The target is a MarR-family transcriptional regulator from Acidaminobacter. Its binding site is a patch formed by two helices and the neighbouring strands and loops, and the binder is a nanobody of 113 residues.

Target sequence: MEQGYDHLMGFNLIEIARKIQVAVSKRMEPLGITFAQYRVVSRLWLEEEMTQKALGDVLTLTAATLTPMLQLMERKGWIERTTDERDTRSKKIRLTAIGTEIRRQAFEVVLAYEQEELRVLPEEEVQLMLKWLRLYNAHLTGD

Starting nanobody: QVQLQESGGGLVQAGGSLRLSCAASGNILSTNTTGWYRQAPGKEREFVAAISVEDIILYADSVKGRFTISRDNAKNTVYLQMNSLKPEDTAVYYCASDANRYWGQGTQVTVSS

Here is the predicted structure of the unmutated complex.
């Protein structure tokens, strides 16, 4: 019996991630935030402040992609750079009150989508799956 | 030194109106996004409204259509006009600026039924 690509854990994880990203992006449209921008605000929420270089490194985004994205997000009032007068060359990027609330609303979209879609599995199996996904993710990061 | 001061709170009957003010020394409110938050007893602080330097405005769903945020750069003051107040709006209201680095002391708003 020939096994298809869906036998591989890696293939399934990639396809699931793509499907989730497409569905969540569509549900985020009324908020005016893209999935890429959501990744940025989510990381700034977690880390509080970051340089553009650090943000690009963590999200695996080039400066060519990230610079115009951050400029747009700044014009939308979602992010601001530090006001430290003494160090204008290593400015840190932080969420504003608007950016923080937009992230919260976008996170609720993600949470609602996940809760709705995971109802196909018993709760205890969802929790076990989450536990193993966290362990595997940490292993791949080298934690 | 940056200091934010809220004023305009008080006791009001349901359906009434209040206008809160957030005043600051210097130009922090004209050069940074300003947000209003509120905290009711026993609850976590929640977002109410914010205004950016480019006049991009965001409201919490629970206040949209009833509250209006505005800024007067000449007075270095941000306002929150609160109309059609409900008992659920009872809370201490705080303003914050500069990526939420600076906070006021808060002003009490109490809405009686």
């Amino acid at each position: 019996m020939e096994q298809g690509y869906d036998h591989l854990m890696g293939f399934n994880l990639i396809e699931i991630a793509r499907k989730i990203q497409v569905a969540v992006s569509k549900r985020m449209e009324p908020l005016g935030i893209t999935f890429a921008q959501y990744r940025v605000v989510s990381r700034l929420w977690l880390e509080e402040e970051m340089t553009q270089k650090a943000l690009g490194d963590v999200l695996t985004l080039t400066a060519a992609t990230l610079t115009p994205m951050l400029q747009l997000m700044e014009r939308k009032g979602w992010i601001e750079r530090t006001t430290d007068e003494r160090d204008t060359r290593s400015k840190k990027i932080r969420l504003t009150a608007i950016g923080t609330e937009i992230r919260r609303q976008a996170f609720e979209v993600v949470l609602a989508y996940e809760q709705e879609e995971l109802r196909v599995l018993p709760e205890e199996e969802v929790q076990l799956m989450l536990k193993w996904l966290r362990l595997y993710n940490a292993h791949l990061t080298g934690d | 030194q940056v200091q934010l001061q809220e004023s305009g709170g008080g006791l009001v009957q349901a359906g009434g109106s209040l206008r809160l003010s957030c005043a600051a020394s210097g130009n922090i409110l004209s050069t940074n996004t300003t947000g209003w938050y509120r905290q009711a007893p026993g609850k976590e602080r929640e977002f109410v409204a914010a205004i950016s330097v480019e006049d991009i405005i965001l409201y919490a769903d629970s206040v949209k259509g009833r509250f209006t945020i505005s800024r007067d750069n000449a007075k270095n003051t941000v306002y929150l006009q609160m109309n059609s107040l409900k008992p659920e709006d009872t809370a201490v209201y705080y303003c914050a600026s500069d990526a939420n680095r600076y906070w006021g002391q808060g002003t009490q708003v109490t809405v009686s039924s």

Residues are numbered sequentially along each chain, not by an antibody scheme. The site combines the target's nonpolar Ala97, Ile98 and Ile102 with its charged Lys76, Glu80, Arg94 and Glu101. All structures and binding effects described here come from computation rather than measurement. Each mutant is compared with the parent sequence, meaning the best design so far.

The mutation I56F alters CDR2, and predicted affinity holds steady. The binder's Ile56 rests against target Lys76, and phenylalanine keeps that contact while also reaching target Ile98. The added nonpolar contact brings no evident gain, so isoleucine stays.

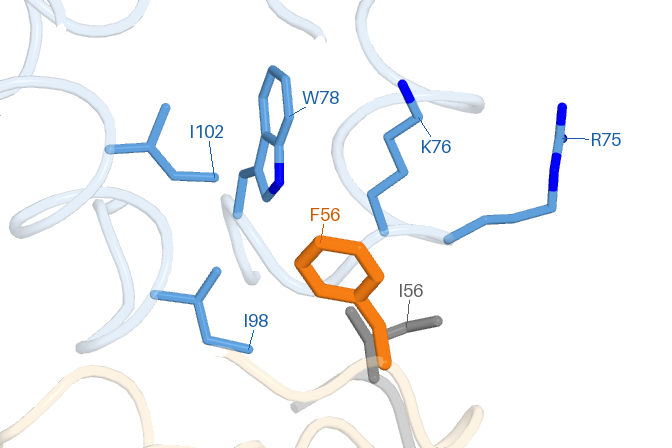
I56F, with the old side chain in gray, the new one in orange and target residues, including Lys76 and Ile98, in blue. Throughout, dashed lines are the polar contacts of just the one model drawn; only those that persist from model to model count as bonds in the text.

After N32H in CDR1, the binder is predicted to bind far more tightly. Asparagine grazes target Glu80 and Thr83, whereas histidine grazes only Glu80, so these contacts do not explain the gain. This mutant becomes the parent sequence.

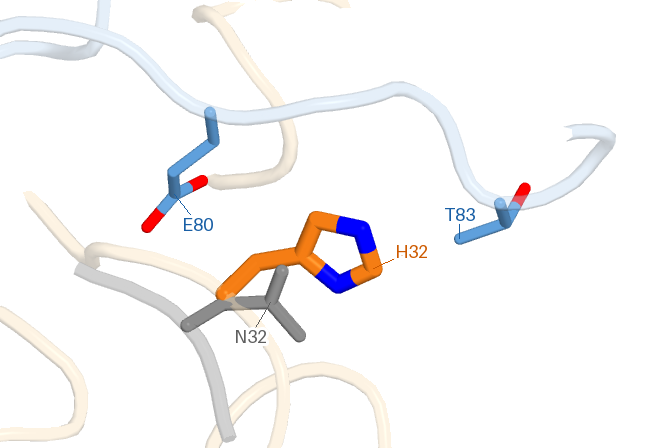
N32H beside target Glu80 and Thr83.

The CDR3 mutant D98G is classed by the prediction as affinity-enhancing. The binder's Asp98, which lies near target Glu80 in the starting design, has no stable contact in the parent sequence. Glycine lightly touches target Glu80 and Arg94, and having no side chain may let the loop settle more comfortably. D98G is carried forward with N32H.

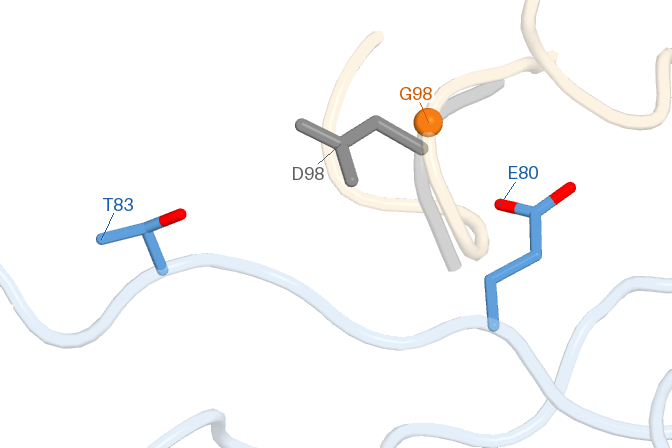
D98G with target Glu80 and Thr83.

L29F seems not to matter for predicted binding. Neither leucine nor phenylalanine keeps contact with the target from this CDR1 position, which probably explains the indifference. Leucine is retained.

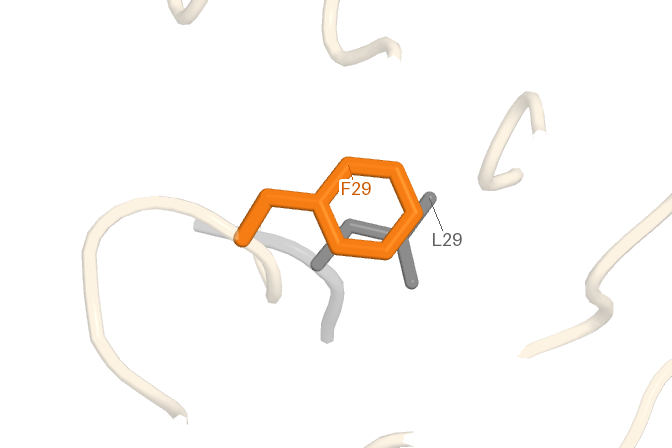
L29F, with no target residue near enough to be drawn.

Against this target, the N100F mutant is computed to be about as good a binder as the parent sequence. Asparagine in CDR3 only brushes target Arg94, Ala97 and Thr100, while the ring lies against target Thr96, Ala97 and Thr100. The binder's framework residue Phe47 loses its contact with target Ala97, however, so one contact may simply replace another. The mutation is not kept.

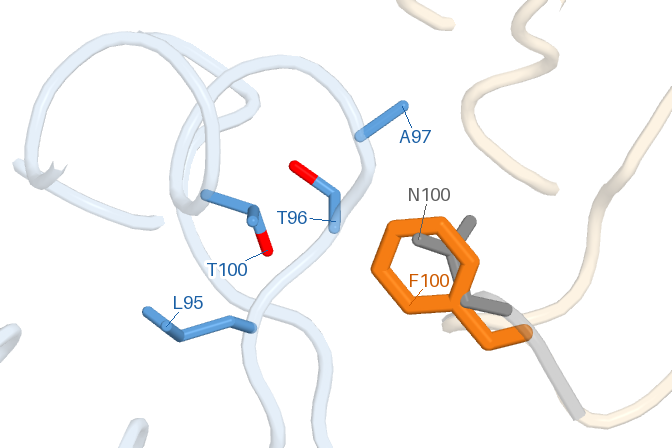
N100F with target Thr96, Ala97 and Thr100.

With A50Y, the binder is modified in CDR2, and its predicted affinity falls sharply. The methyl group of alanine sits against target Ile98, whereas the tyrosine mutant cannot be placed reliably on the target. A likely inference is that this position has no room for an aromatic ring.

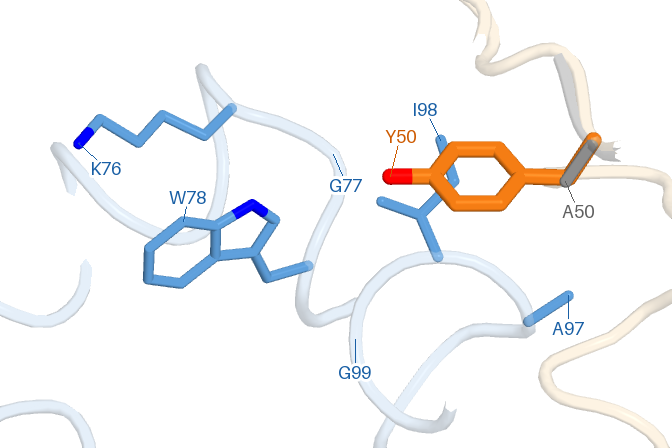
A50Y laid onto the pose of the parent sequence, near target Gly77, Ala97 and Ile98.

After S52L, also in CDR2, the binder is expected to bind far more loosely. Serine makes glancing contact with target Gly77 and Ile98, and with leucine no dependable binding arrangement emerges. Light contact need not mean spare room, and the larger, branched side chain may crowd the target.

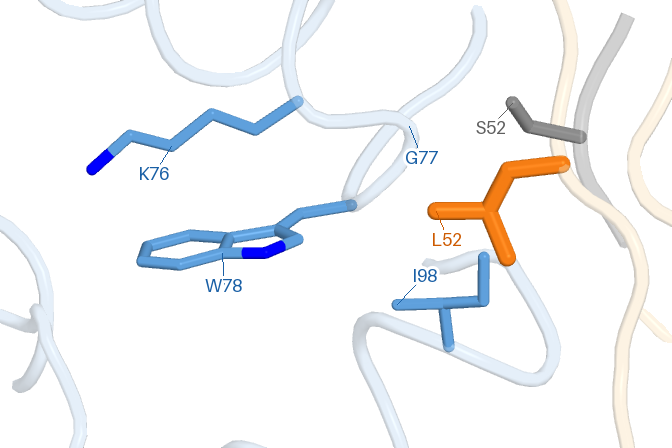
S52L laid onto the pose of the parent sequence, near target Gly77 and Ile98.

R101D is classed as strongly affinity-reducing in the prediction. The binder's Arg101, in CDR3, lies against target Arg94 despite their shared positive charge. Aspartate forms a salt bridge with that residue instead, but the backbone hydrogen bond from binder Ala99 to target Arg94 disappears. Arginines can stack through their flat ends, and that packing and the backbone bond together appear to be worth more than the charge pair.

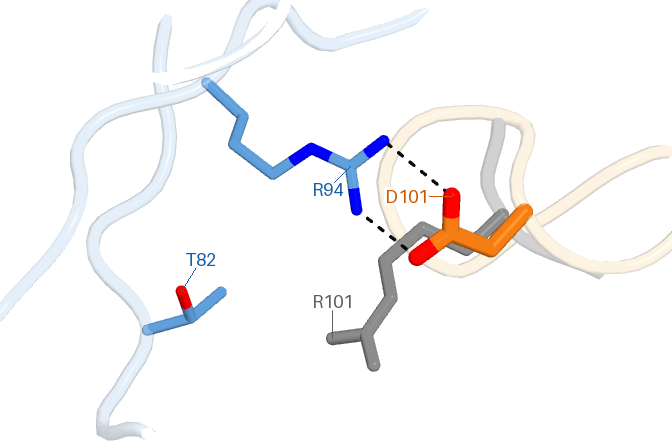
R101D with target Thr82 and Arg94.

T33Y seems to hurt predicted binding severely. The binder's Thr33, in CDR1, hydrogen-bonds to target Glu80 through both backbone and side chain, and it nestles against target Thr96 and Ile98. The mutant's position on the target is uncertain. Tyrosine also has a hydroxyl group, but carries it much farther from the backbone, probably too far to preserve this compact arrangement.

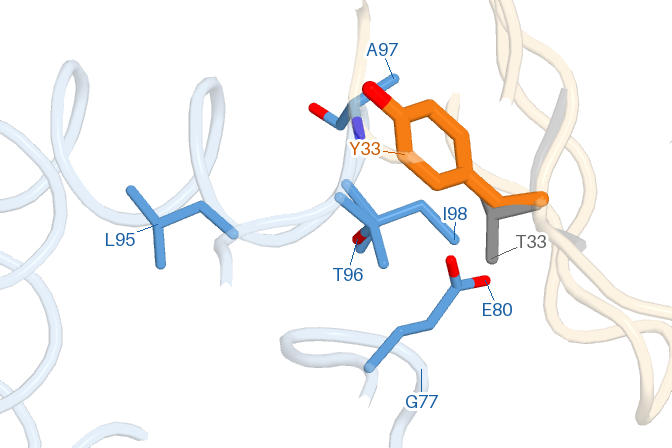
T33Y laid onto the pose of the parent sequence, with target Glu80, Thr96 and Ile98.

The A99M mutant is predicted to be a far worse binder than the parent sequence. In CDR3, Ala99 both touches target Arg94 and bonds to it through the backbone, while methionine yields no trustworthy model of the complex. Its long side chain may prevent the close approach that such a bond requires.

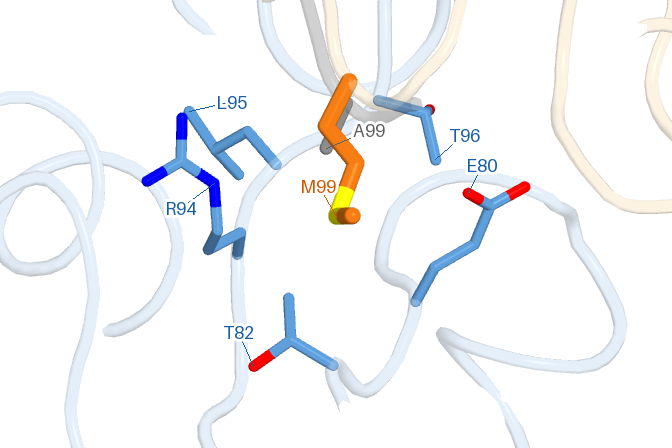
A99M among target Glu80, Arg94 and Leu95.

T31I changes CDR1, and computed affinity stays about level. Threonine has no lasting target contact, whereas isoleucine just reaches target Glu80, and the binder's neighbouring His32 gains a hydrogen bond to that glutamate. These additions bring no clear benefit, and the parent sequence remains N32H/D98G.

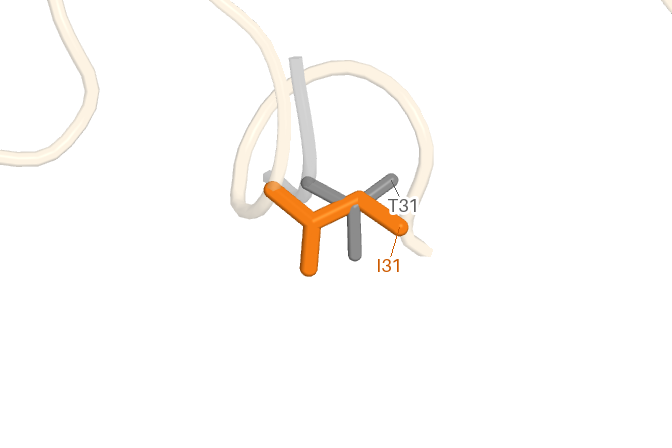
T31I, with no target residue close enough to appear.

After G98W, the binder is predicted to bind more loosely. Glycine lightly touches target Glu80 and Arg94, while tryptophan, for all its size, only skims target Glu80 and Arg81. The ring finds little to pack against and may cost the loop the freedom that glycine allows.

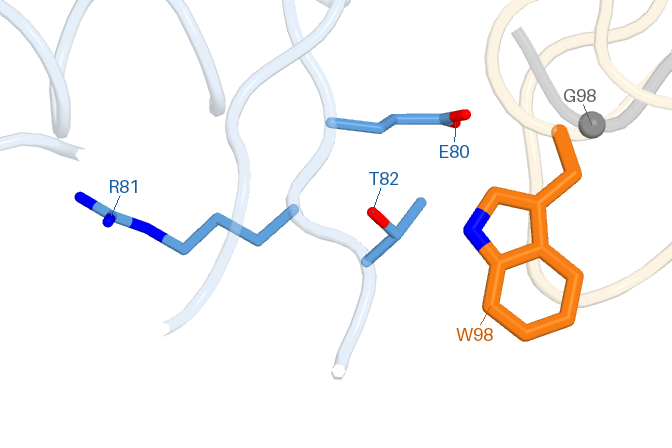
G98W with target Glu80, Arg81 and Thr82.

The prediction classes A50P as strongly affinity-reducing. Alanine contacts target Ile98, but the proline mutant has no well-defined placement. Proline restricts the backbone and lacks an amide hydrogen, so it may distort the start of CDR2. Together with A50Y, this suggests a close fit that is sensitive to both size and shape.

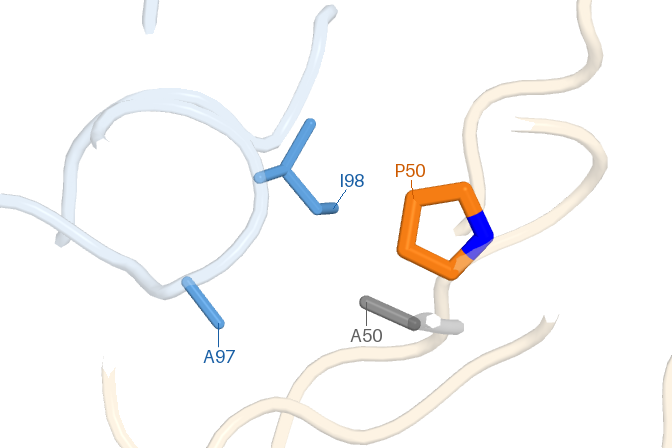
A50P next to target Ala97 and Ile98.

H32G appears to make little difference to computed binding. In the current parent sequence, histidine leans on target Glu80, which glycine scarcely reaches. Meanwhile the binder's Thr33 trades a hydrogen bond to target Glu80 for one to the backbone of target Gly77. The earlier gain from N32H may therefore owe more to removing asparagine than to adding the ring, although D98G is now present too. Histidine stays.

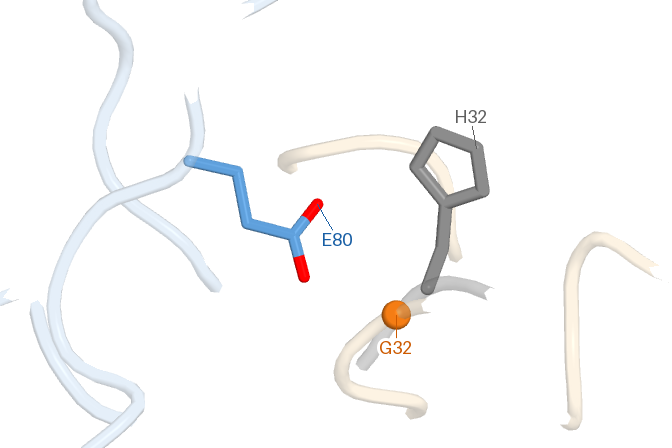
H32G beside target Glu80.

The A99S mutant is modelled as binding about as well as the parent sequence. Serine preserves the packing and backbone bond with target Arg94, and adds hydrogen bonds to target Glu80 and the backbone of target Leu95. Elsewhere, binder Phe47 loses contact with target Ala97. Unlike methionine, serine seems small enough to fit, but its new bonds may only repay that loss and the cost of taking a hydroxyl out of water. Alanine is kept.

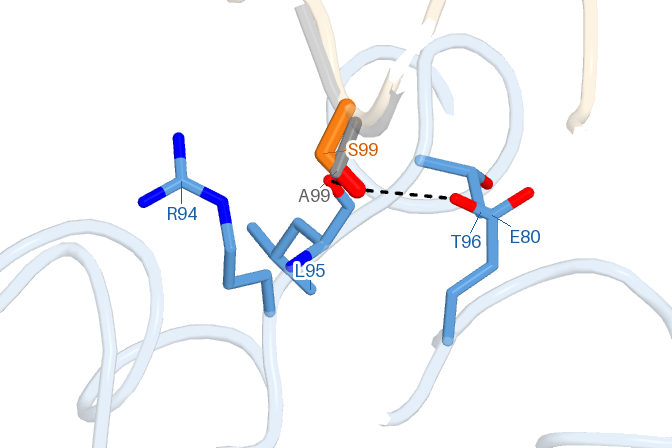
A99S with target Glu80, Arg94 and Leu95.

When N100E is introduced, predicted affinity drops steeply. Glutamate retains the faint contacts that asparagine makes with target Ala97 and Thr100, but not the one with target Arg94. Phenylalanine also gives up that contact without penalty, so the added negative charge may be responsible, though the contacts do not show how.

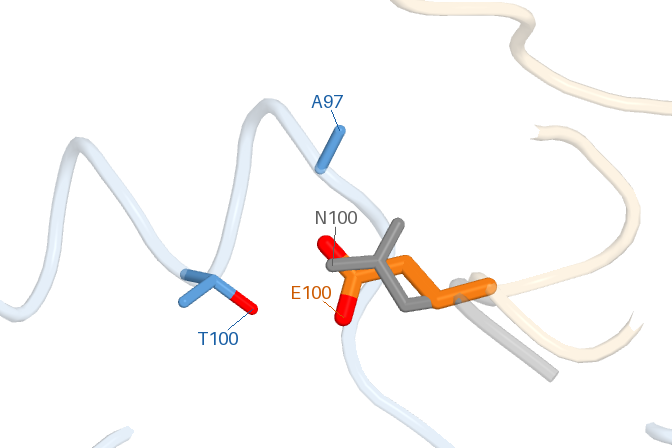
N100E near target Ala97 and Thr100.

After G98H, weaker binding is predicted. Histidine settles against target Thr82, in place of glycine's slight contacts with target Glu80 and Arg94. Aspartate, tryptophan and histidine differ chemically, yet all fare worse than glycine, which suggests that this position benefits from minimal bulk or a flexible backbone.

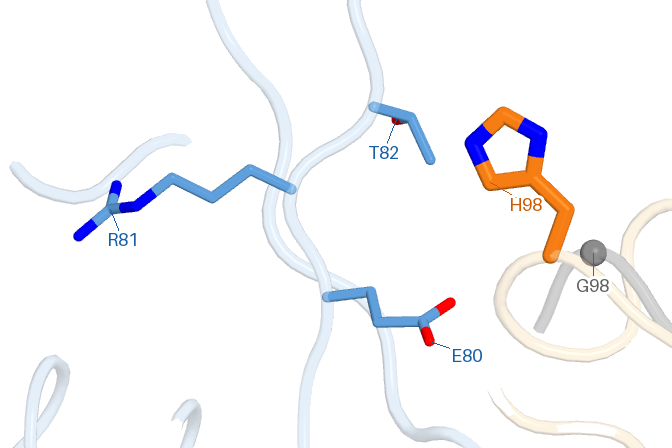
G98H with target Glu80, Arg81 and Thr82.

The best design overall is N32H/D98G. It is predicted to bind far better than the starting nanobody, and its interface is modelled with moderate confidence.

Final sequence: QVQLQESGGGLVQAGGSLRLSCAASGNILSTHTTGWYRQAPGKEREFVAAISVEDIILYADSVKGRFTISRDNAKNTVYLQMNSLKPEDTAVYYCASGANRYWGQGTQVTVSS

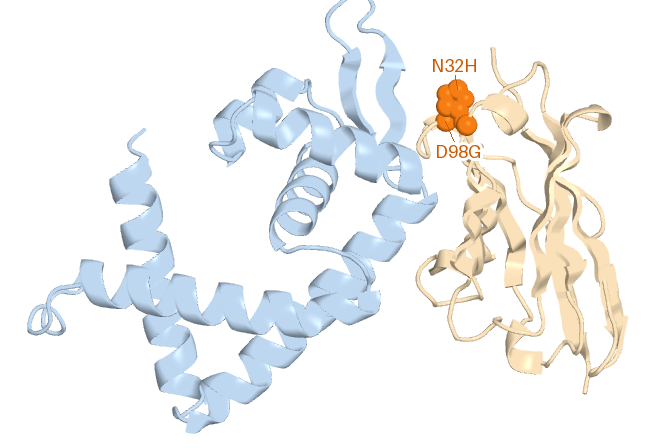
The whole final complex, with the target in pale blue, the binder in pale orange and the N32H/D98G changes as orange spheres.

The predictions favor a binder that meets this target with compact residues at its closest points. These are threonine at 33 to bond with target Glu80, alanine at 50 against target Ile98, serine at 52, and alanine or serine at 99, where the backbone bonds to target Arg94. Glycine is preferred at binder position 98, histidine or glycine serves at 32, and arginine outperforms aspartate at 101. The binder's Tyr37, Phe47 and Leu58, which are not varied here, cover the helix bearing target Ala97, Ile98, Glu101 and Ile102, while isoleucine or phenylalanine at 56 meets target Lys76.

The changes to avoid in the binder are added bulk at 33, 50, 52, 98 and 99, proline at 50, and acidic side chains at 98, 100 and 101. Larger nonpolar residues are tolerated at 29, 31, 56 and 100, but bring no predicted gain in affinity.